Biochemist: The target is a DUF2007 domain-containing protein from the Chryseobacterium group.

Target sequence: MELITLRIFNTEIEAEMLKIFLETNGVEAFVFGNILANTYNLFNTTSGGVQLKVSENDFEKANELMTEFYNKDNQ

Starting nanobody: QLQLVESGGGLVQAGGSMRLSCAASGSGILIMDGWHRQAPGKQRELVAAIIRGRTAYDDSVKGRFTISRDNTKNTVYLQMNSLKVEDTAVYYCARLVREGRIRWYWGQGTQVTVSS

All structures and changes in binding here are computed, not measured.

What does I102L do in the nanobody?

Structural biologist: It is predicted to boost binding. Position 102, numbering sequentially along the chain, lies in CDR3. The starting design cannot be placed reliably on the target, whereas Leu102 rests against the target's Phe21 and Glu68 and makes a backbone hydrogen bond to its Asn74. Leucine may fit better because it branches farther from the backbone than isoleucine. This variant becomes the parent for further mutations.

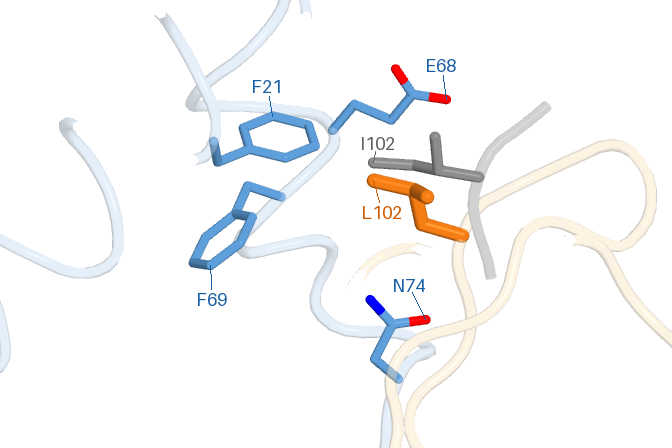
I102L, with the old side chain in gray, the new one in orange and target residues Phe21, Glu68, Phe69 and Asn74 in blue. Here and below, any dashes link polar atoms that lie close in one sampled model; only those that persist from model to model count as bonds in the text.

Biochemist: What about A56L+R103N?

Structural biologist: Predicted binding is much stronger, and both mutations are kept. In CDR2, Ala56 contacts only the target's Glu16, while Leu56 also reaches Ile13, Met17 and Ile20, a hydrophobic stripe along one helix. In CDR3, residue 103 just grazes target Asn74 as either arginine or asparagine. Elsewhere, binder Ile51 gains target Phe21, while binder Met32 and Asp58 lose their packing against target Phe69 and Ile13, respectively. Covering the stripe seems the likelier cause, though this variant cannot separate the two mutations.

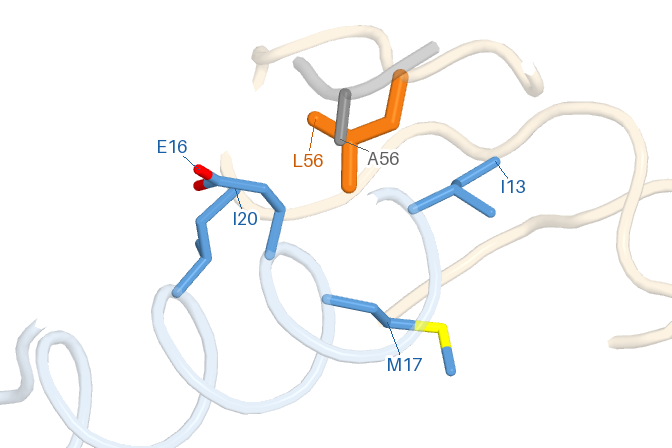
A56L with target residues Ile13, Glu16, Met17 and Ile20.

Biochemist: How does W104S fare?

Structural biologist: It is predicted to diminish binding, so the parent stays. Trp104 in CDR3 lies against the target's Phe69 and hydrogen-bonds to that residue's backbone. Serine keeps no consistent contact, presumably because it is too short to span the gap and has no ring to set against a phenylalanine.

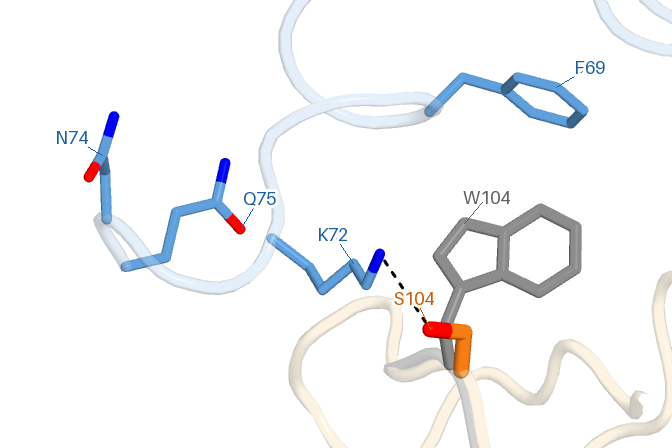
W104S with target residues Phe69, Lys72, Asn74 and Gln75.

Biochemist: And R98V+W104Y, both in CDR3?

Structural biologist: Predicted binding is much weaker, and the pair is dropped. In the parent, Arg98 forms a salt bridge with target Glu68, next to where Trp104 holds target Phe69. Valine cannot supply that charge, and tyrosine changes the ring's size and the position of its hydrogen-bond donor. The variant has no reliable modelled placement, so I cannot describe new contacts or divide the blame.

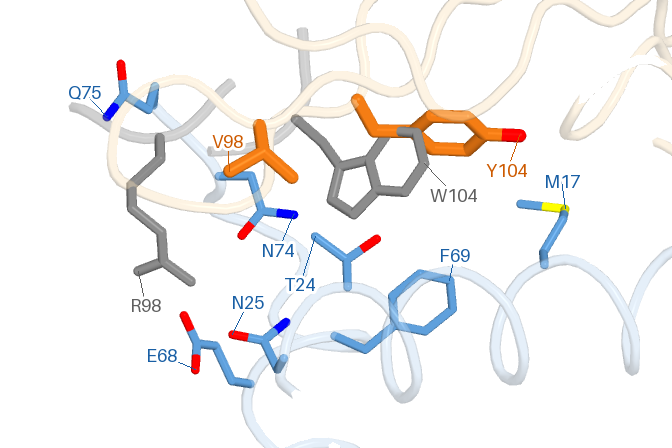
R98V+W104Y with target residues including Glu68, Phe69, Asn74 and Gln75.

Biochemist: What happens with D58S+W104V?

Structural biologist: The pair is predicted to diminish binding sharply and is not kept. The parent's Asp58, in CDR2, only brushes target Thr11 and Ile13. Valine at 104 has neither the ring nor the side-chain donor that tryptophan offers target Phe69, which could account for part of the loss. Again no dependable complex emerges, and the serine's share is unknown.

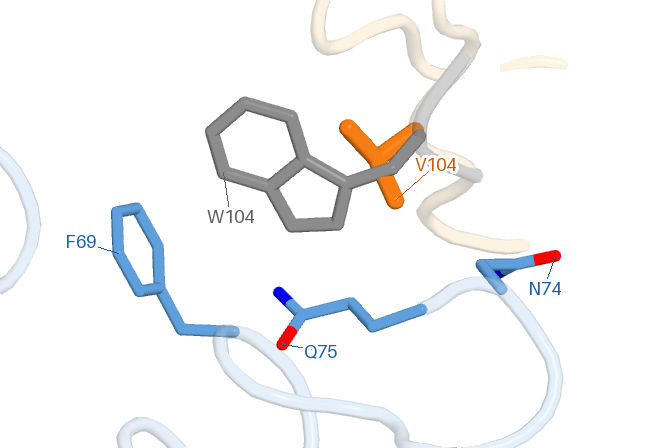
W104V, with the variant laid onto the parent's pose, beside target residues Phe69, Asn74 and Gln75.

Biochemist: What does L56V do?

Structural biologist: Predicted binding is weaker, so leucine stays. Valine still meets the target's Ile13 and Glu16 but no longer reaches Met17 or Ile20. Binder Ile51 also loses target Phe21, while binder Met32 regains target Phe69. This single mutation suggests that position 56 needs length as well as hydrophobicity to cover successive turns of the helix.

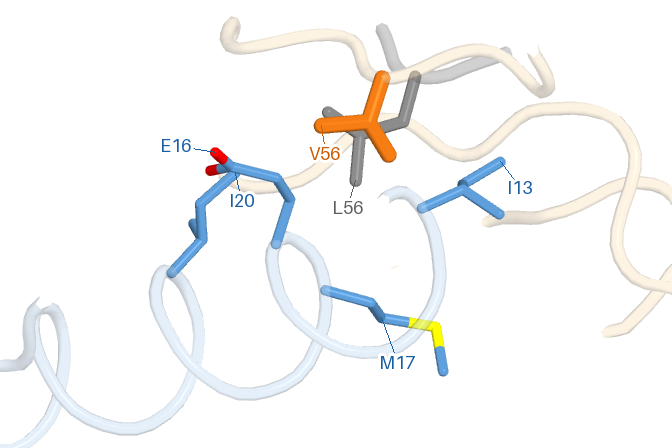
L56V with target residues Ile13, Glu16, Met17 and Ile20.

Biochemist: How about D58E+L96G?

Structural biologist: Together they are predicted to diminish binding, and neither is carried forward. Glu58 settles against target Ile13, which aspartate only skims. In CDR3, Gly96 gives up the contact that leucine makes with target Phe69, although binder Leu102 picks that residue up. Glycine might leave a cavity or loosen the loop, but either mutation could be responsible.

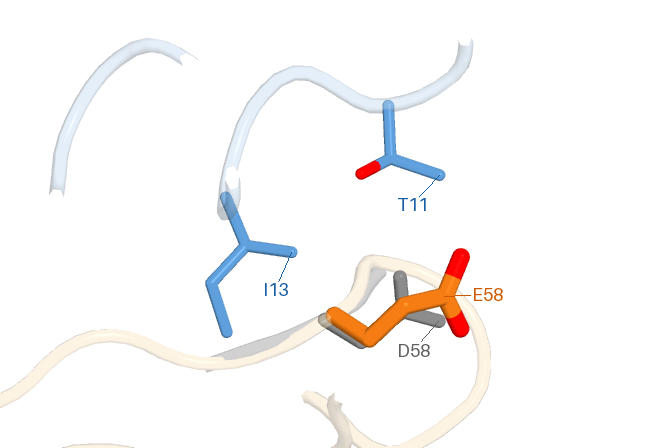
D58E with target residues Thr11 and Ile13.

Biochemist: And D58V alone?

Structural biologist: Predicted binding is much weaker, so Asp58 remains. Aspartate lightly touches the target's Thr11 and Ile13, and valine lightly touches only Ile13. That small difference does not explain so large a loss. Valine branches at its beta carbon and might strain the local backbone, but that is conjecture.

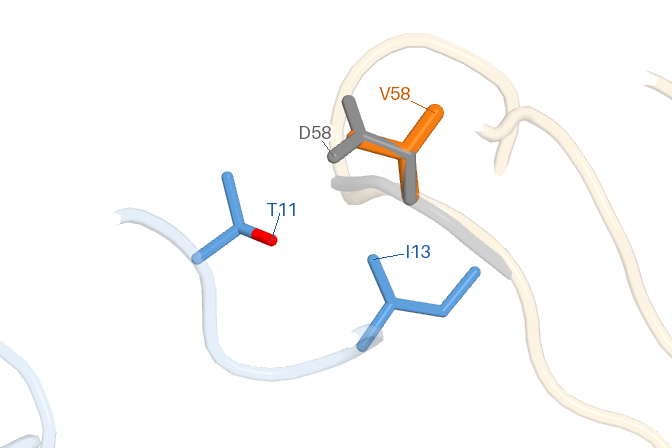
D58V with target residues Thr11 and Ile13.

Biochemist: What about Y57V, next door in CDR2?

Structural biologist: Predicted binding is essentially unchanged, and the parent stands. Both tyrosine and valine make only glancing contact with target Ile13, so the ring appears to add little to the interface. Binder Asp58 packs more closely against that isoleucine, without evident benefit.

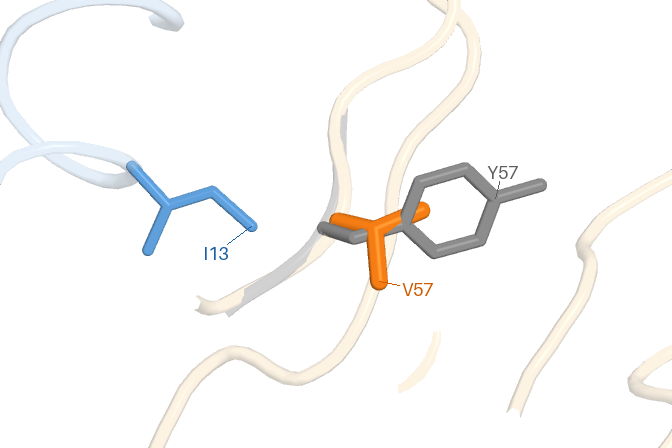
Y57V with target residue Ile13.

Biochemist: How does R101Q compare?

Structural biologist: Predicted binding stays about level, so arginine is retained. Arg101 in CDR3 forms a salt bridge with the target's Asp73, while glutamine finds no lasting partner. Asp73 lies in a loop near the end of the target chain, where mobility and competition from water may make an ion pair worth little.

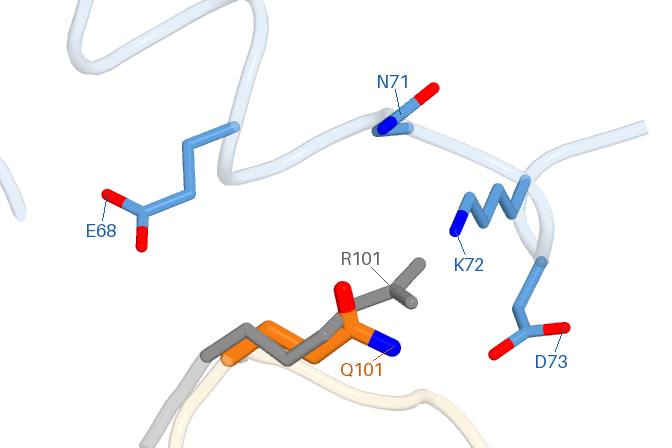
R101Q with target residues Glu68, Asn71, Lys72 and Asp73.

Biochemist: What does R52A do?

Structural biologist: It is predicted to boost binding, and this variant becomes the parent. Arg52 in CDR2 leans on the target's Thr24, whereas alanine only grazes Ile20 and Thr24 on that helix. The contacts alone do not explain the gain. Possibly a long, charged side chain is costly to immobilize and shield from water when it gets no salt bridge in return.

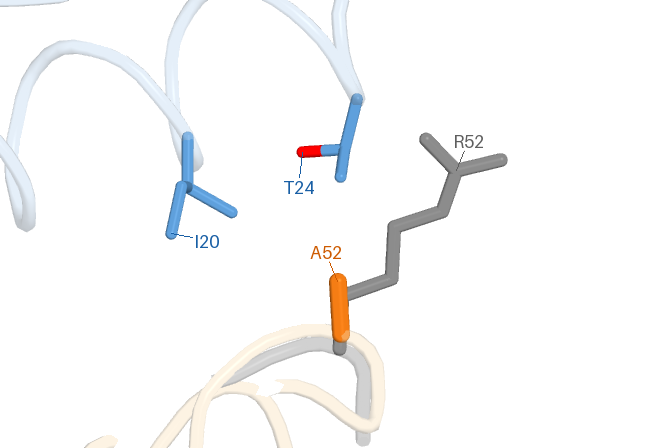
R52A with target residues Ile20 and Thr24.

Biochemist: And Y57F?

Structural biologist: There is no appreciable change in predicted binding, so Tyr57 stays. With or without the hydroxyl, the residue scarcely reaches target Ile13. Together with the valine result, this suggests a tolerant position at the edge of the interface.

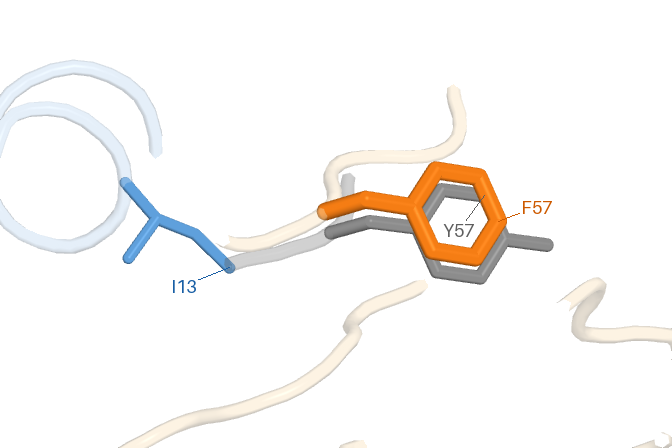
Y57F with target residue Ile13.

Biochemist: What happens with W104Y by itself?

Structural biologist: Predicted binding is about the same, and the parent keeps tryptophan. Here Trp104 packs against the target's Phe69 and Asn74 and hydrogen-bonds to the Phe69 backbone. Tyrosine loses that packing but preserves the bond, so an aromatic residue able to reach that backbone may be enough. This points toward R98V in the earlier loss with R98V+W104Y, although the parent differs and R98V has no variant of its own.

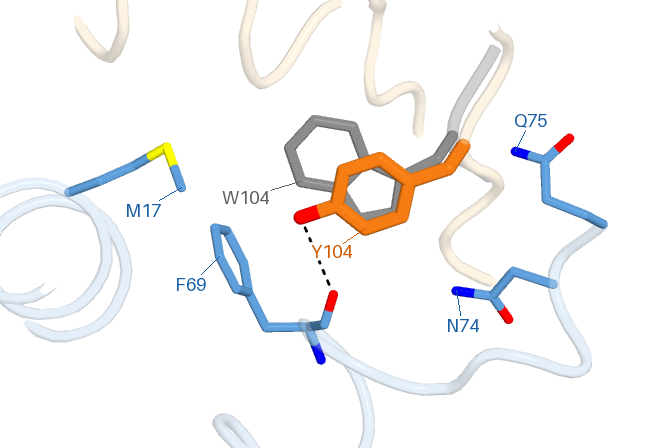
W104Y with target residues Met17, Phe69, Asn74 and Gln75.

Biochemist: How does L96V fare?

Structural biologist: Predicted binding is stronger, and the mutation joins the parent. Leu96 sits against target Phe69, which valine hardly touches. However, binder Leu102 now contacts Phe69, and Leu46 in the binder's framework gains target Glu14. A somewhat smaller side chain may let the surrounding surfaces settle together. The variant containing Gly96 gains the same Leu102 contact yet fares worse, so that contact alone is not sufficient, and some bulk at 96 may still be needed.

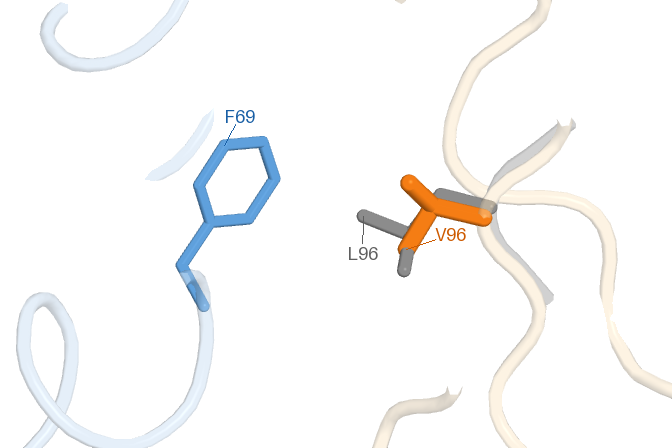
L96V with target residue Phe69.

Biochemist: What about D58I+W104Y?

Structural biologist: This pair is predicted to diminish binding greatly and is set aside. Ile58 contacts target Ile13, as Asp58 does in this parent. Tyr104 keeps the backbone hydrogen bond and the packing against target Phe69 and Asn74, and adds Gln75. Elsewhere, binder Leu46 loses target Glu14, and binder Arg54 approaches the similarly charged target Lys19, although binder Asp59 moves away from the similarly charged target Glu12. Because W104Y alone is neutral in the previous parent, I suspect the isoleucine, which is beta-branched like valine, but this variant does not isolate it.

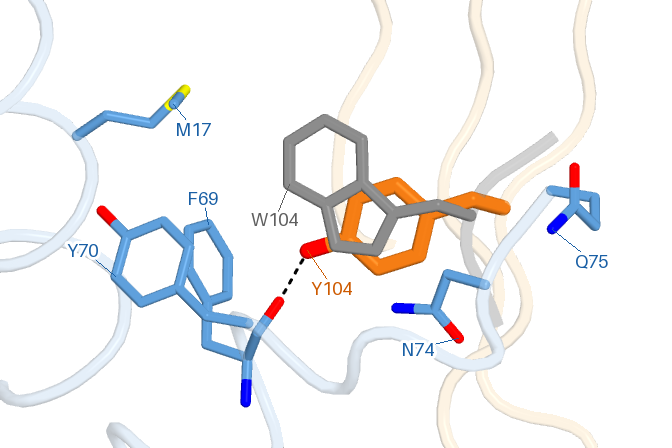
W104Y with target residues Met17, Phe69, Tyr70, Asn74 and Gln75.

Biochemist: And D58L?

Structural biologist: Predicted binding holds roughly steady, and the parent is unchanged. Leucine keeps aspartate's contact with target Ile13 and adds Thr11, to no clear advantage. Position 58 can evidently do without its charge and accept a hydrophobic group, which makes shape the more plausible problem with valine and isoleucine.

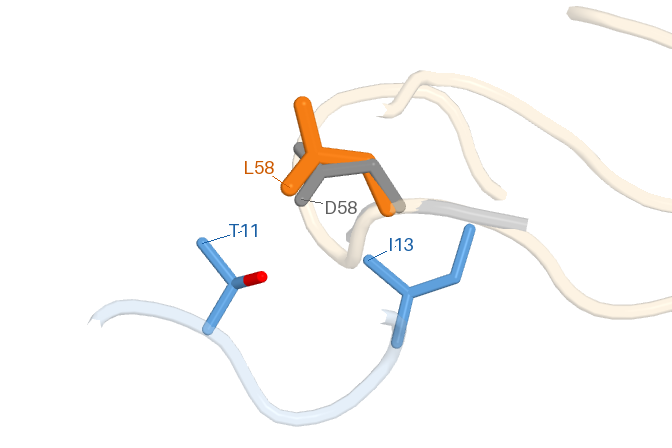
D58L with target residues Thr11 and Ile13.

Biochemist: What does W104S do in the current parent?

Structural biologist: Predicted binding is weaker here too, so Trp104 stays. Serine makes a hydrogen bond to the backbone of target Asn71, but gives up the bond to Phe69 and the packing against Phe69 and Asn74. One polar contact with a target loop apparently cannot replace what the aromatic side chain provides.

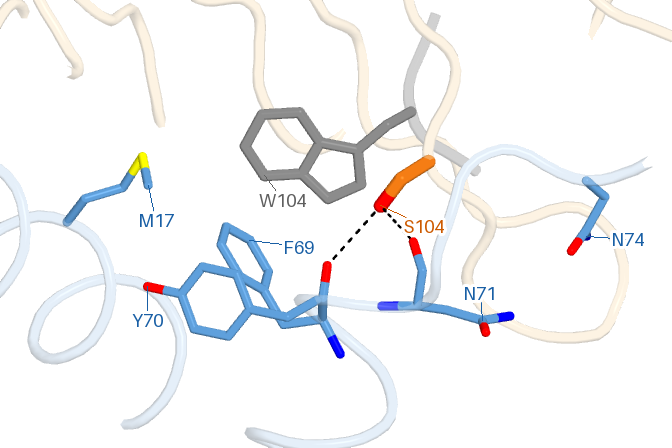
W104S with target residues Met17, Phe69, Tyr70, Asn71 and Asn74.

Biochemist: How about D58F?

Structural biologist: Predicted binding is comparable to the parent's, and the mutation is not adopted. Phenylalanine covers target Thr11 as well as the Ile13 that aspartate contacts, while binder Arg54 comes close to target Lys19, another positive charge. Tolerance of such a large ring argues against simple bulk as the difficulty at 58 and fits the idea that branching near the backbone matters.

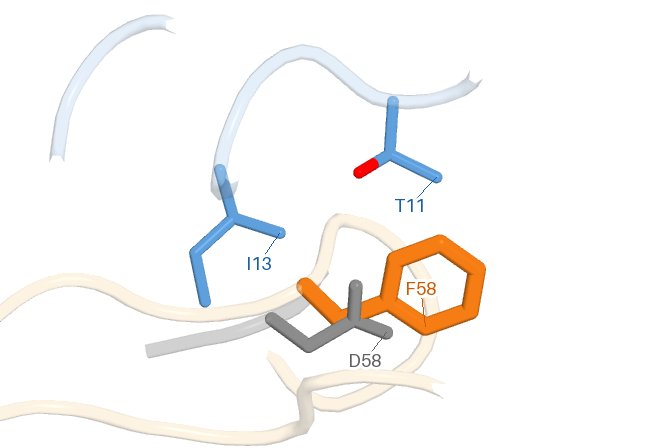
D58F with target residues Thr11 and Ile13.

Biochemist: Which design ranks highest overall?

Structural biologist: The one carrying R52A+A56L+L96V+I102L+R103N. Its predicted binding is much stronger than the starting nanobody's, and its interface is modelled with confidence.

Its sequence is: QLQLVESGGGLVQAGGSMRLSCAASGSGILIMDGWHRQAPGKQRELVAAIIAGRTLYDDSVKGRFTISRDNTKNTVYLQMNSLKVEDTAVYYCARVVREGRLNWYWGQGTQVTVSS

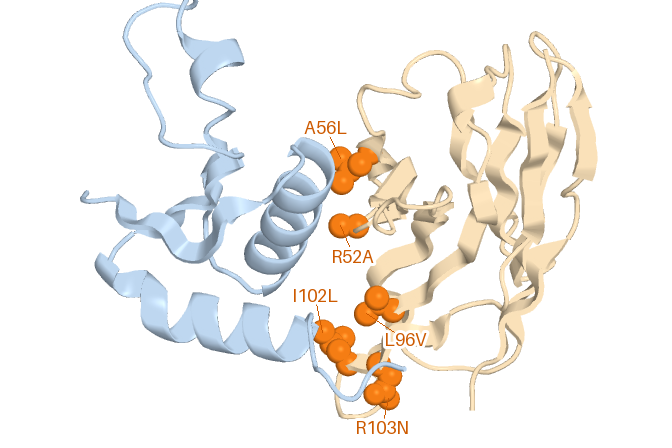
The whole final complex, with the target in pale blue, the binder in pale orange and the side chains that differ from the start as orange spheres.

Biochemist: So what does this target want from a binder?

Structural biologist: The predictions favor hydrophobic coverage of the target helix bearing Ile13, Met17, Ile20 and Phe21. The binder's Leu56 has the reach for this, flanked by its Ile31, Met32, Leu46 and Ile51. In CDR3, they favor leucine at 102, spanning target Phe21, Glu68 and Phe69, and an aromatic hydrogen-bond donor at 104 to meet the Phe69 backbone. Tryptophan serves there, and tyrosine matches it as a single mutation. Binder Arg98 is probably worth keeping for its salt bridge to target Glu68, though the evidence comes from a paired mutation.

Smaller residues are preferred at two binder positions, alanine over arginine at 52 and valine over leucine at 96, while 57 and 101 tolerate the substitutions tried. Position 58 accepts aspartate, leucine or phenylalanine. The predictions argue against shortening Leu56, putting serine at 104 or putting valine at 58. Less certainly, because each appears only alongside another mutation, they also disfavor isoleucine at 58, glycine at 96 and valine at 104.